Engineer: The target is the transposon-encoded protein TnpV from Bacillota, possibly a single domain of it.

Target sequence: MIFHSKQKVNGAPAWEVDTDTQTVRHRNPKTGETERYVFHTDQIRYYLHHIEDKRPDLLQEIVNKGEIYKHLDELDTKVTDAVNRQTDLLMQSSRDYQVAVESGNLNAVGSIGNLLRMQAQRAVYDTMIYLWRDE

Starting minibinder: MPRLSSEEKNKLNVLKMMLEDGDGIFEFMRKLNKEEAKKFLEKIKKKLEEYLKELPDEEDRKLVEEVIEAAEKALEEIDEE

Folding the sequences together gives this model.
């Protein structure tokens, strides 16, 4: 679905987001040229589908304020950072991970590390992406 | 009421990190729409306070209390802006 800003540039919306393609468009008010930003991460796709389903009114407000690109870019960065930080915490506290590292068992380091990252990602997504799951 | 699961502890740790660092979605929500940020924090606080009443373990209760305190501080910061 495409959400259009109320604000216009040369008769076309100044801002829009396509939630199916994770694409933001901005029409430059000085030149009339269209700037296009595509978000390639799964987490932005999940977020856009979630907010569209639960709070389309809030998504429309973000687009109307011209904040949609900045919002998605900051969210993408902060979610990625949170997953990395939580993964590090789980690795530091995992006895199985530390044993694998100390023994030089590279296959176990890889497989346990991946499991811990998946657990961290689940916690971050449930906390930072799926904000309106109870609505 | 049983002990907190590993998954529940992970979510609480992430939530505490977000609230204490001033980064992430709460900072964005506060800048975009103060009332939405406030409603979100109040909902979290209310849910955790109800949960706290039934938790038997001292360490689990301490973690929940730390998240509640972080949410209260974030609410105070919204009211100051």
């Amino acid at each position: 679905m495409i959400f259009h800003s109320k604000q216009k540039v040369n008769g076309a919306p100044a801002w829009e987001v396509d939630t199916d393609t994770q694409t933001v468009r901005h029409r430059n008010p000085k030149t009339g040229e269209t700037e296009r930003y595509v978000f390639h991460t799964d987490q932005i796709r999940y977020y856009l589908h979630h907010i569209e389903d639960k709070r389309p009114d809030l998504l429309q407000e973000i687009v109307n304020k011209g904040e949609i690109y900045k919002h998605l870019d900051e969210l993408d960065t902060k979610v990625t950072d949170a997953v990395n930080r939580q993964t590090d915490l789980l690795m530091q506290s995992s006895r199985d991970y530390q044993v694998a590292v100390e023994s030089g068992n590279l296959n176990a380091v890889g497989s346990i590390g991946n499991l811990l990252r998946m657990q961290a990602q689940r916690a971050v997504y449930d906390t930072m992406i799926y904000l309106w799951r109870d609505e | 009421m049983p002990r907190l699961s590993s998954e529940e502890k992970n979510k609480l740790n992430v939530l505490k990190m977000m609230l204490e660092d001033g980064d992430g979605i709460f900072e964005f929500m506060r800048k975009l729409n103060k009332e939405e940020a406030k409603k979100f924090l109040e909902k979290i606080k209310k849910k955790l306070e109800e949960y706290l009443k039934e938790l038997p373990d001292e360490e689990d209760r301490k973690l929940v209390e730390e998240v509640i305190e972080a949410a209260e501080k974030a609410l105070e910061e919204i009211d100051e802006e």

Analyst: Every structure here is computed, and each verdict on binding is a prediction from the modeled interface rather than a measurement.

Engineer: What does N10Y+E36Y do, in the binder's first and third helices?

Analyst: It is a large predicted loss. Originally, binder Asn10 grazes target Gln86 and Ala123, while binder Glu36 forms a salt bridge with target Arg55. With both tyrosines, the model cannot place the binder reliably, so contacts offer no explanation. The start remains the baseline.

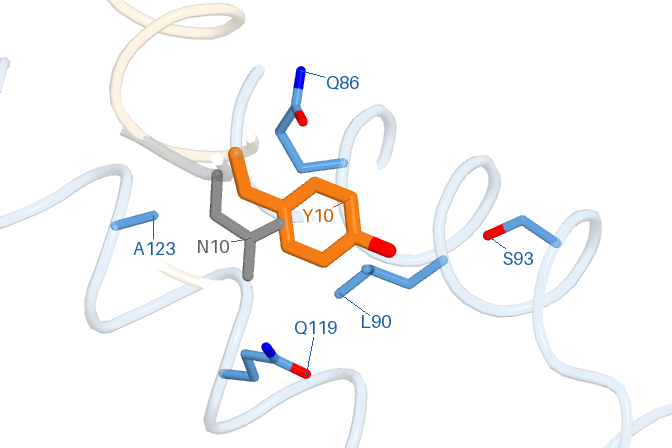
N10Y near target Gln86, Leu90 and Ala123, with the old side chain gray, the new one orange and target residues blue. Each close-up shows one of several predicted models, with close polar atoms joined by dashes; the description keeps to bonds found in a majority of the models.

Engineer: How about V14F in the first helix, with I25V+E27K in the second?

Analyst: That design is less likely to bind, by the model, and is dropped. Binder Phe14 keeps valine's contacts and adds target Ala82, though the ring may be too bulky there. Binder position 25 trades target Leu131 for Met128, and position 27 loses its faint touch on target Lys78.

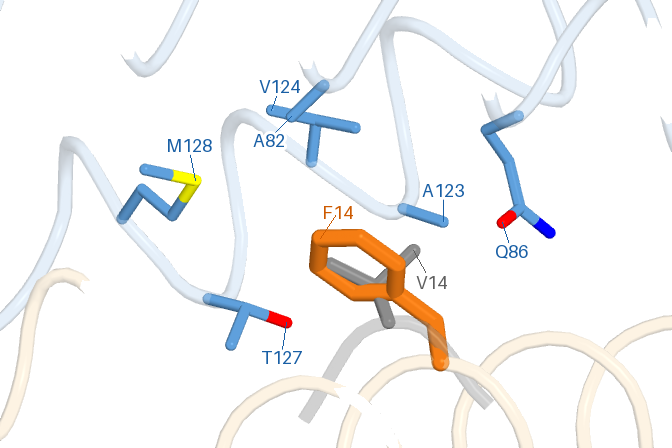
V14F beside target Ala82, Gln86, Ala123, Val124 and Thr127.

Engineer: And M17L+D23Y+K43N?

Analyst: We expect a weaker binder, so the baseline stays. Binder Leu17 adds target Ala82, and Tyr23, in the loop after the first helix, hydrogen-bonds to target Asp81 and Arg85. Binder position 43 gives up only a marginal contact. The richer contacts do not explain the loss.

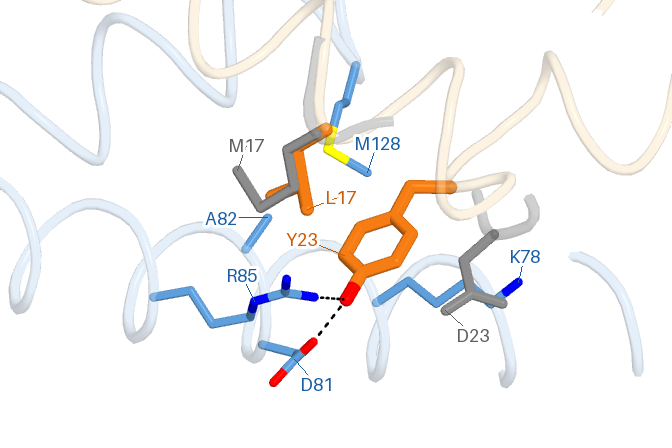
D23Y and M17L near target Lys78, Asp81, Ala82 and Arg85, with the old binder overlaid on the new pose.

Engineer: What about M1G at the N-terminus, with I25M+F28M?

Analyst: This is a predicted gain and becomes the baseline. Binder position 25 moves from target Leu131 to Leu75 and Met128, and position 28 from target His71 to Glu74 and Leu75. Position 1 has no lasting contact either way. Shared nonpolar packing on target Leu75 may help, though no edit is isolated.

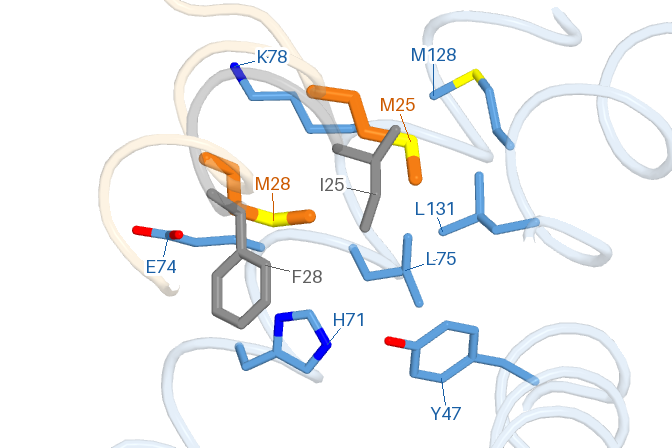
F28M and I25M near target His71, Glu74, Leu75 and Met128.

Engineer: Where does N13S+L15M+L32H leave us?

Analyst: With a design expected to be a much weaker binder, which is discarded. Binder Ser13 hydrogen-bonds to target Gln86, and Met15 brushes target Thr127. At the end of the binder's second helix, Leu32 rests against target Ile62, Glu67 and His71. Histidine gains a hydrogen bond to Glu67 but loses His71, perhaps a poor exchange for leucine's nonpolar packing.

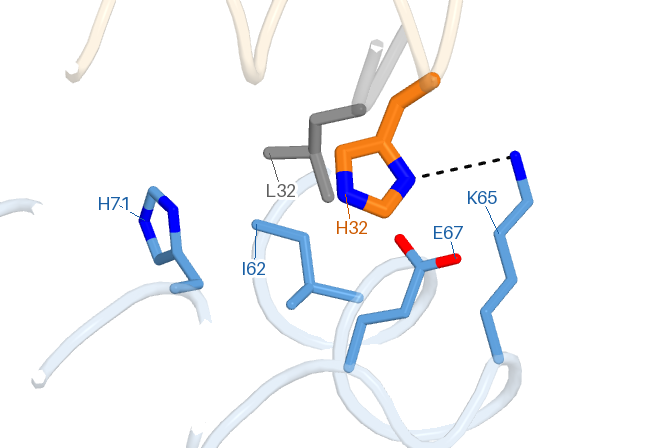
L32H beside target Ile62, Lys65, Glu67 and His71.

Engineer: What happens with E7R+K11I+K31R?

Analyst: The prediction hardly moves, and the baseline holds. Binder Arg7 pairs with target Asp126, which glutamate would repel, but sits near like-charged target Arg122. Binder Ile11 keeps lysine's packing without its salt bridge to Asp126. Binder Arg31 pairs with target Glu74 but approaches target Lys70. These electrostatic changes may cancel.

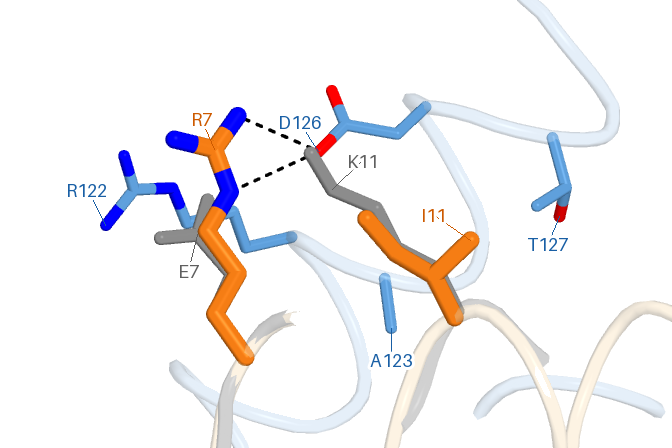
K11I and E7R near target Arg122, Ala123, Asp126 and Thr127.

Engineer: And K11R+M28R+L32M?

Analyst: The combination is computed to be unfavorable and is not kept. Binder Arg11 retains the bridge to target Asp126. Binder Arg28 bonds to target His71 and Glu74 but leaves Leu75, while binder Met32 loses target Glu67 and His71. The added polar bonds may not repay the lost packing.

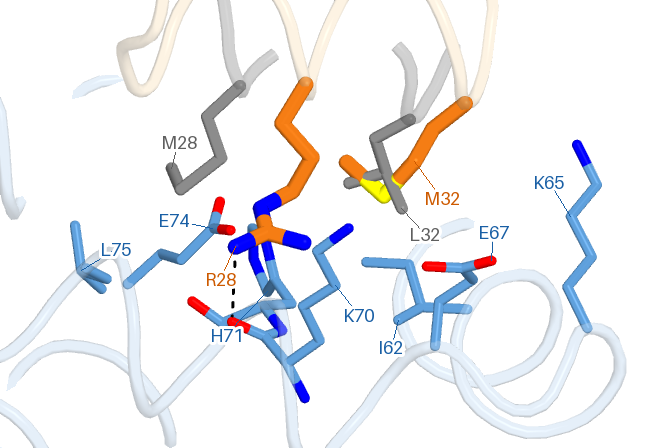
L32M and M28R near target Ile62, His71, Glu74 and Leu75.

Engineer: What does K11I+N33W give?

Analyst: A design more likely to bind, by the model, and a new baseline. In the loop after the binder's second helix, Asn33 hydrogen-bonds to target Glu61. Tryptophan instead lies against target Ile51, Leu58, Ile62, His71 and Trp132, a largely hydrophobic patch suited to a broad ring. Binder Ile11 keeps only target Ala123. Since K11I also appears in a neutral design, the tryptophan is the likelier contributor.

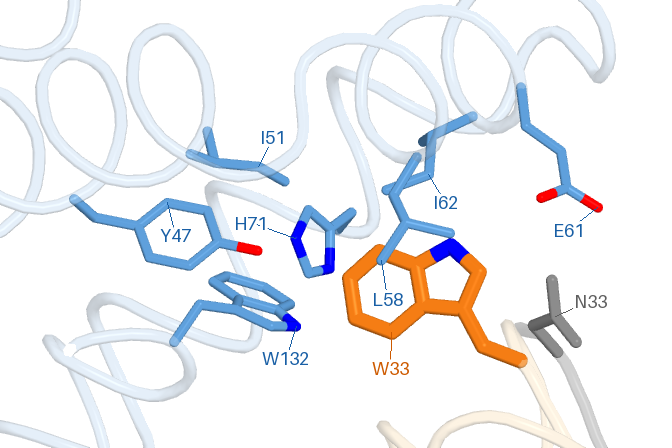
N33W among target Ile51, Leu58, Ile62, His71 and Trp132.

Engineer: How does M25V+E36F compare?

Analyst: It is computed to be favorable, and both edits carry forward. Binder Val25 keeps methionine's contacts with target Leu75 and Met128. Binder position 36 exchanges its bridge to target Arg55 and its packing on Leu58 for target Leu131 and Trp132, plausibly burying more nonpolar surface. Binder Asn10 also gains a hydrogen bond to the backbone of target Gln119. Val25 and an aromatic 36 each appear in earlier losses, so context or the exact ring may matter.

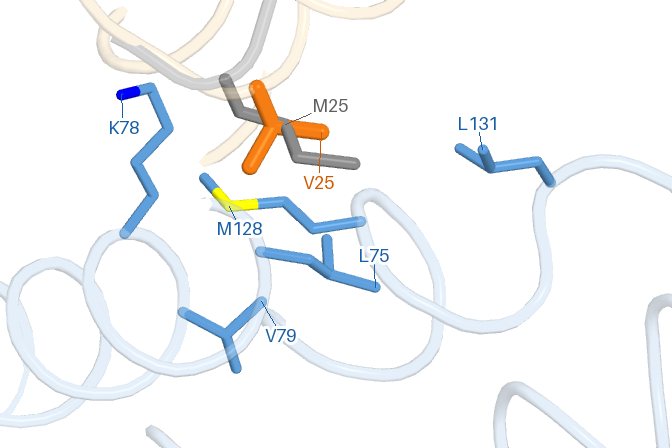
M25V near target Leu75, Met128 and Leu131.

Engineer: What about L32H+W33F?

Analyst: The design is far less likely to bind, by the model, so the baseline stands. Binder His32 again leaves target His71 and hydrogen-bonds to Glu67. Binder Phe33 keeps target Leu58 and Ile62, but the smaller ring misses Trp132. Either change could be costly.

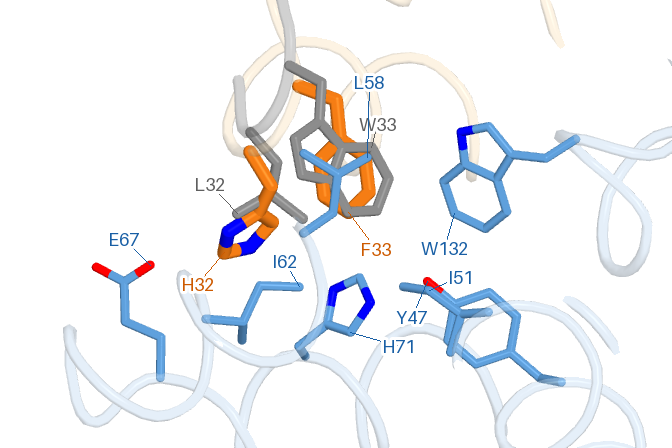
W33F and L32H near target Leu58, Ile62, His71 and Trp132.

Engineer: And N10Y+L15M+K43R?

Analyst: A large predicted loss rules these out. Binder Tyr10 keeps asparagine's hydrogen bond to target Gln86 but loses the one to Gln119's backbone, and nearby binder Val14 comes off target Val124 and Thr127. The ring may crowd this helix. Binder Met15 touches Thr127 as leucine does, and binder Arg43 gains a bridge to target Glu135.

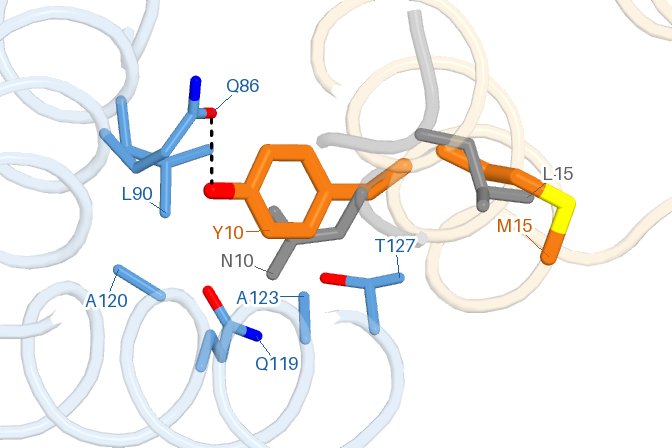
N10Y and L15M near target Gln86, Gln119, Ala123 and Thr127.

Engineer: What comes of E7R+K31R?

Analyst: Predicted binding is about level, leaving the baseline in place. Binder position 7 switches its salt bridge from target Arg122 to Asp126, and either charge has a like-charged neighbor. Binder Arg31 similarly pairs with target Glu74 while nearing Lys78.

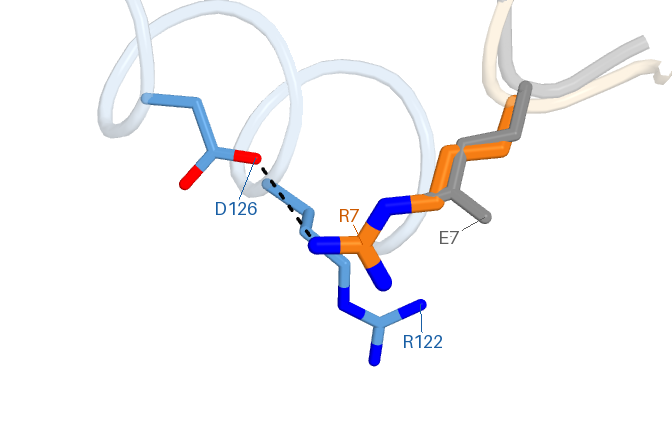
E7R beside target Arg122 and Asp126.

Engineer: How about E7R+D23E+K47H?

Analyst: The model sees no real difference, and none is adopted. Binder Arg7 makes the same swap. Binder Glu23 keeps the backbone hydrogen bond to target Lys78 but loses the salt bridge, and His47, in the binder's third helix, loses the bridge to target Asp134. Neither bridge appears essential.

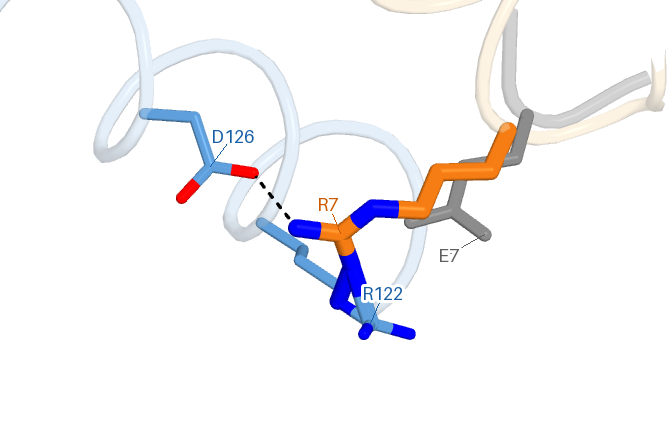
E7R with target Arg122 and Asp126.

Engineer: And G1S+D21E+K43R?

Analyst: The prediction is essentially unchanged, and the baseline stays. Binder Ser1 remains off the interface, Glu21 preserves the loop's bridge to target Arg85, and Arg43 pairs with target Glu135. Binder Asn10 loses its hydrogen bonds here, so those bonds alone cannot explain the losses when it is replaced.

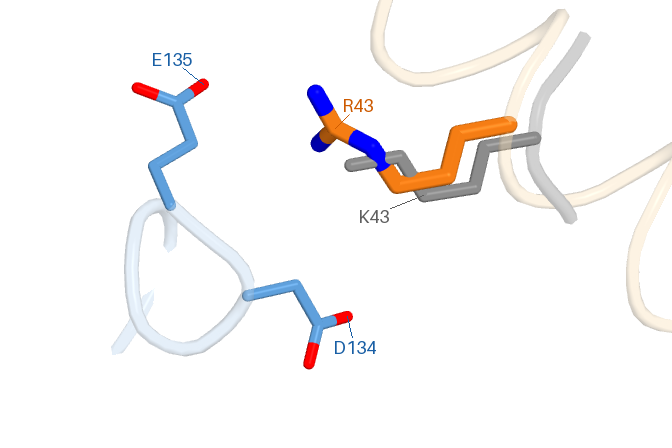
K43R near target Asp134 and Glu135.

Engineer: What does G24I+F40L+K43R do?

Analyst: It is computed to be strongly unfavorable and is set aside. Binder Ile24 presses on target Lys78, which glycine only skims, Leu40 grazes target Leu131, and Arg43 again reaches target Glu135. The pose shifts, with binder Val25 leaving target Met128 and binder Met28 leaving target Leu75. The loop may need glycine's small size or flexibility, though F40L could also contribute.

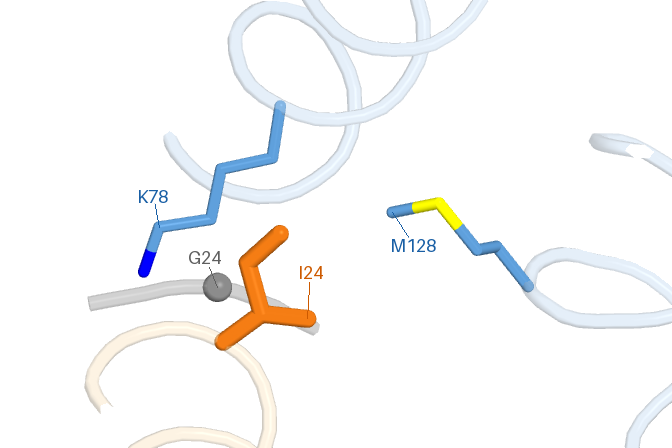
G24I near target Lys78 and Met128.

Engineer: What about N10Q+V14M?

Analyst: Expect a much weaker binder, so neither is kept. Binder Gln10 loses asparagine's hydrogen bonds and only skims the target. Binder Met14 and its neighbor Ile11 both lose target Ala123. As with Tyr10 and Phe14, larger side chains may keep the first helix from seating closely.

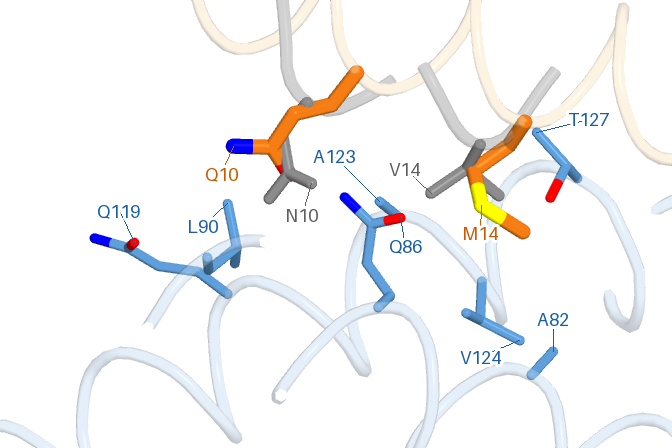
V14M and N10Q near target Gln86, Gln119, Ala123 and Thr127.

Engineer: Which design is best overall?

Analyst: The one carrying M1G+K11I+I25V+F28M+N33W+E36F. It has a confidently modeled interface and is expected to be a much stronger binder than the start.

Its sequence: GPRLSSEEKNILNVLKMMLEDGDGVFEMMRKLWKEFAKKFLEKIKKKLEEYLKELPDEEDRKLVEEVIEAAEKALEEIDEE

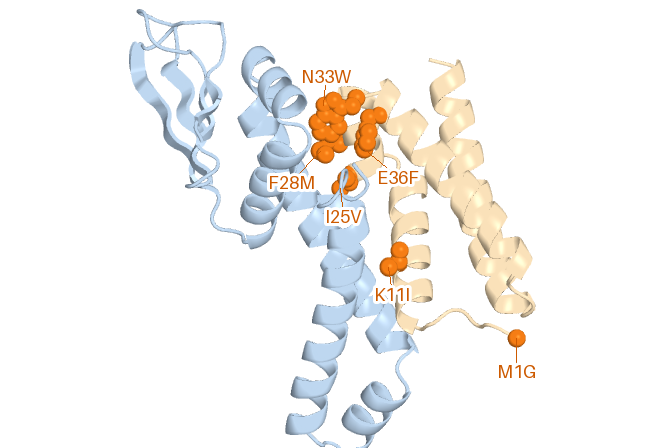
The whole final complex, with the target pale blue, the binder pale orange and side chains that differ from the start as orange spheres.

Engineer: So what does this target want from a binder?

Analyst: The predictions favor nonpolar coverage, although edits come in groups and individual credit is inferred. They favor large aromatics at binder positions 33 and 36: tryptophan against target Leu58, Ile62 and Trp132, and phenylalanine against target Leu131 and Trp132. In the second helix, binder Val25, Met28 and Leu32 cover target Met128, Leu75 and His71. In the first, compact Asn10 and Val14 fit against target Gln86 and Ala123, with binder Met17 and Met18 extending the packing to target Ala82 and Met128.

An acidic binder residue at 21 pairs with target Arg85, but rearranging salt bridges at binder positions 7, 31, 43 and 47 brings no predicted gain. The predictions argue against larger side chains at binder positions 10, 14 and 24, arginine at 28, replacing Leu32 with histidine or methionine, and shrinking Trp33.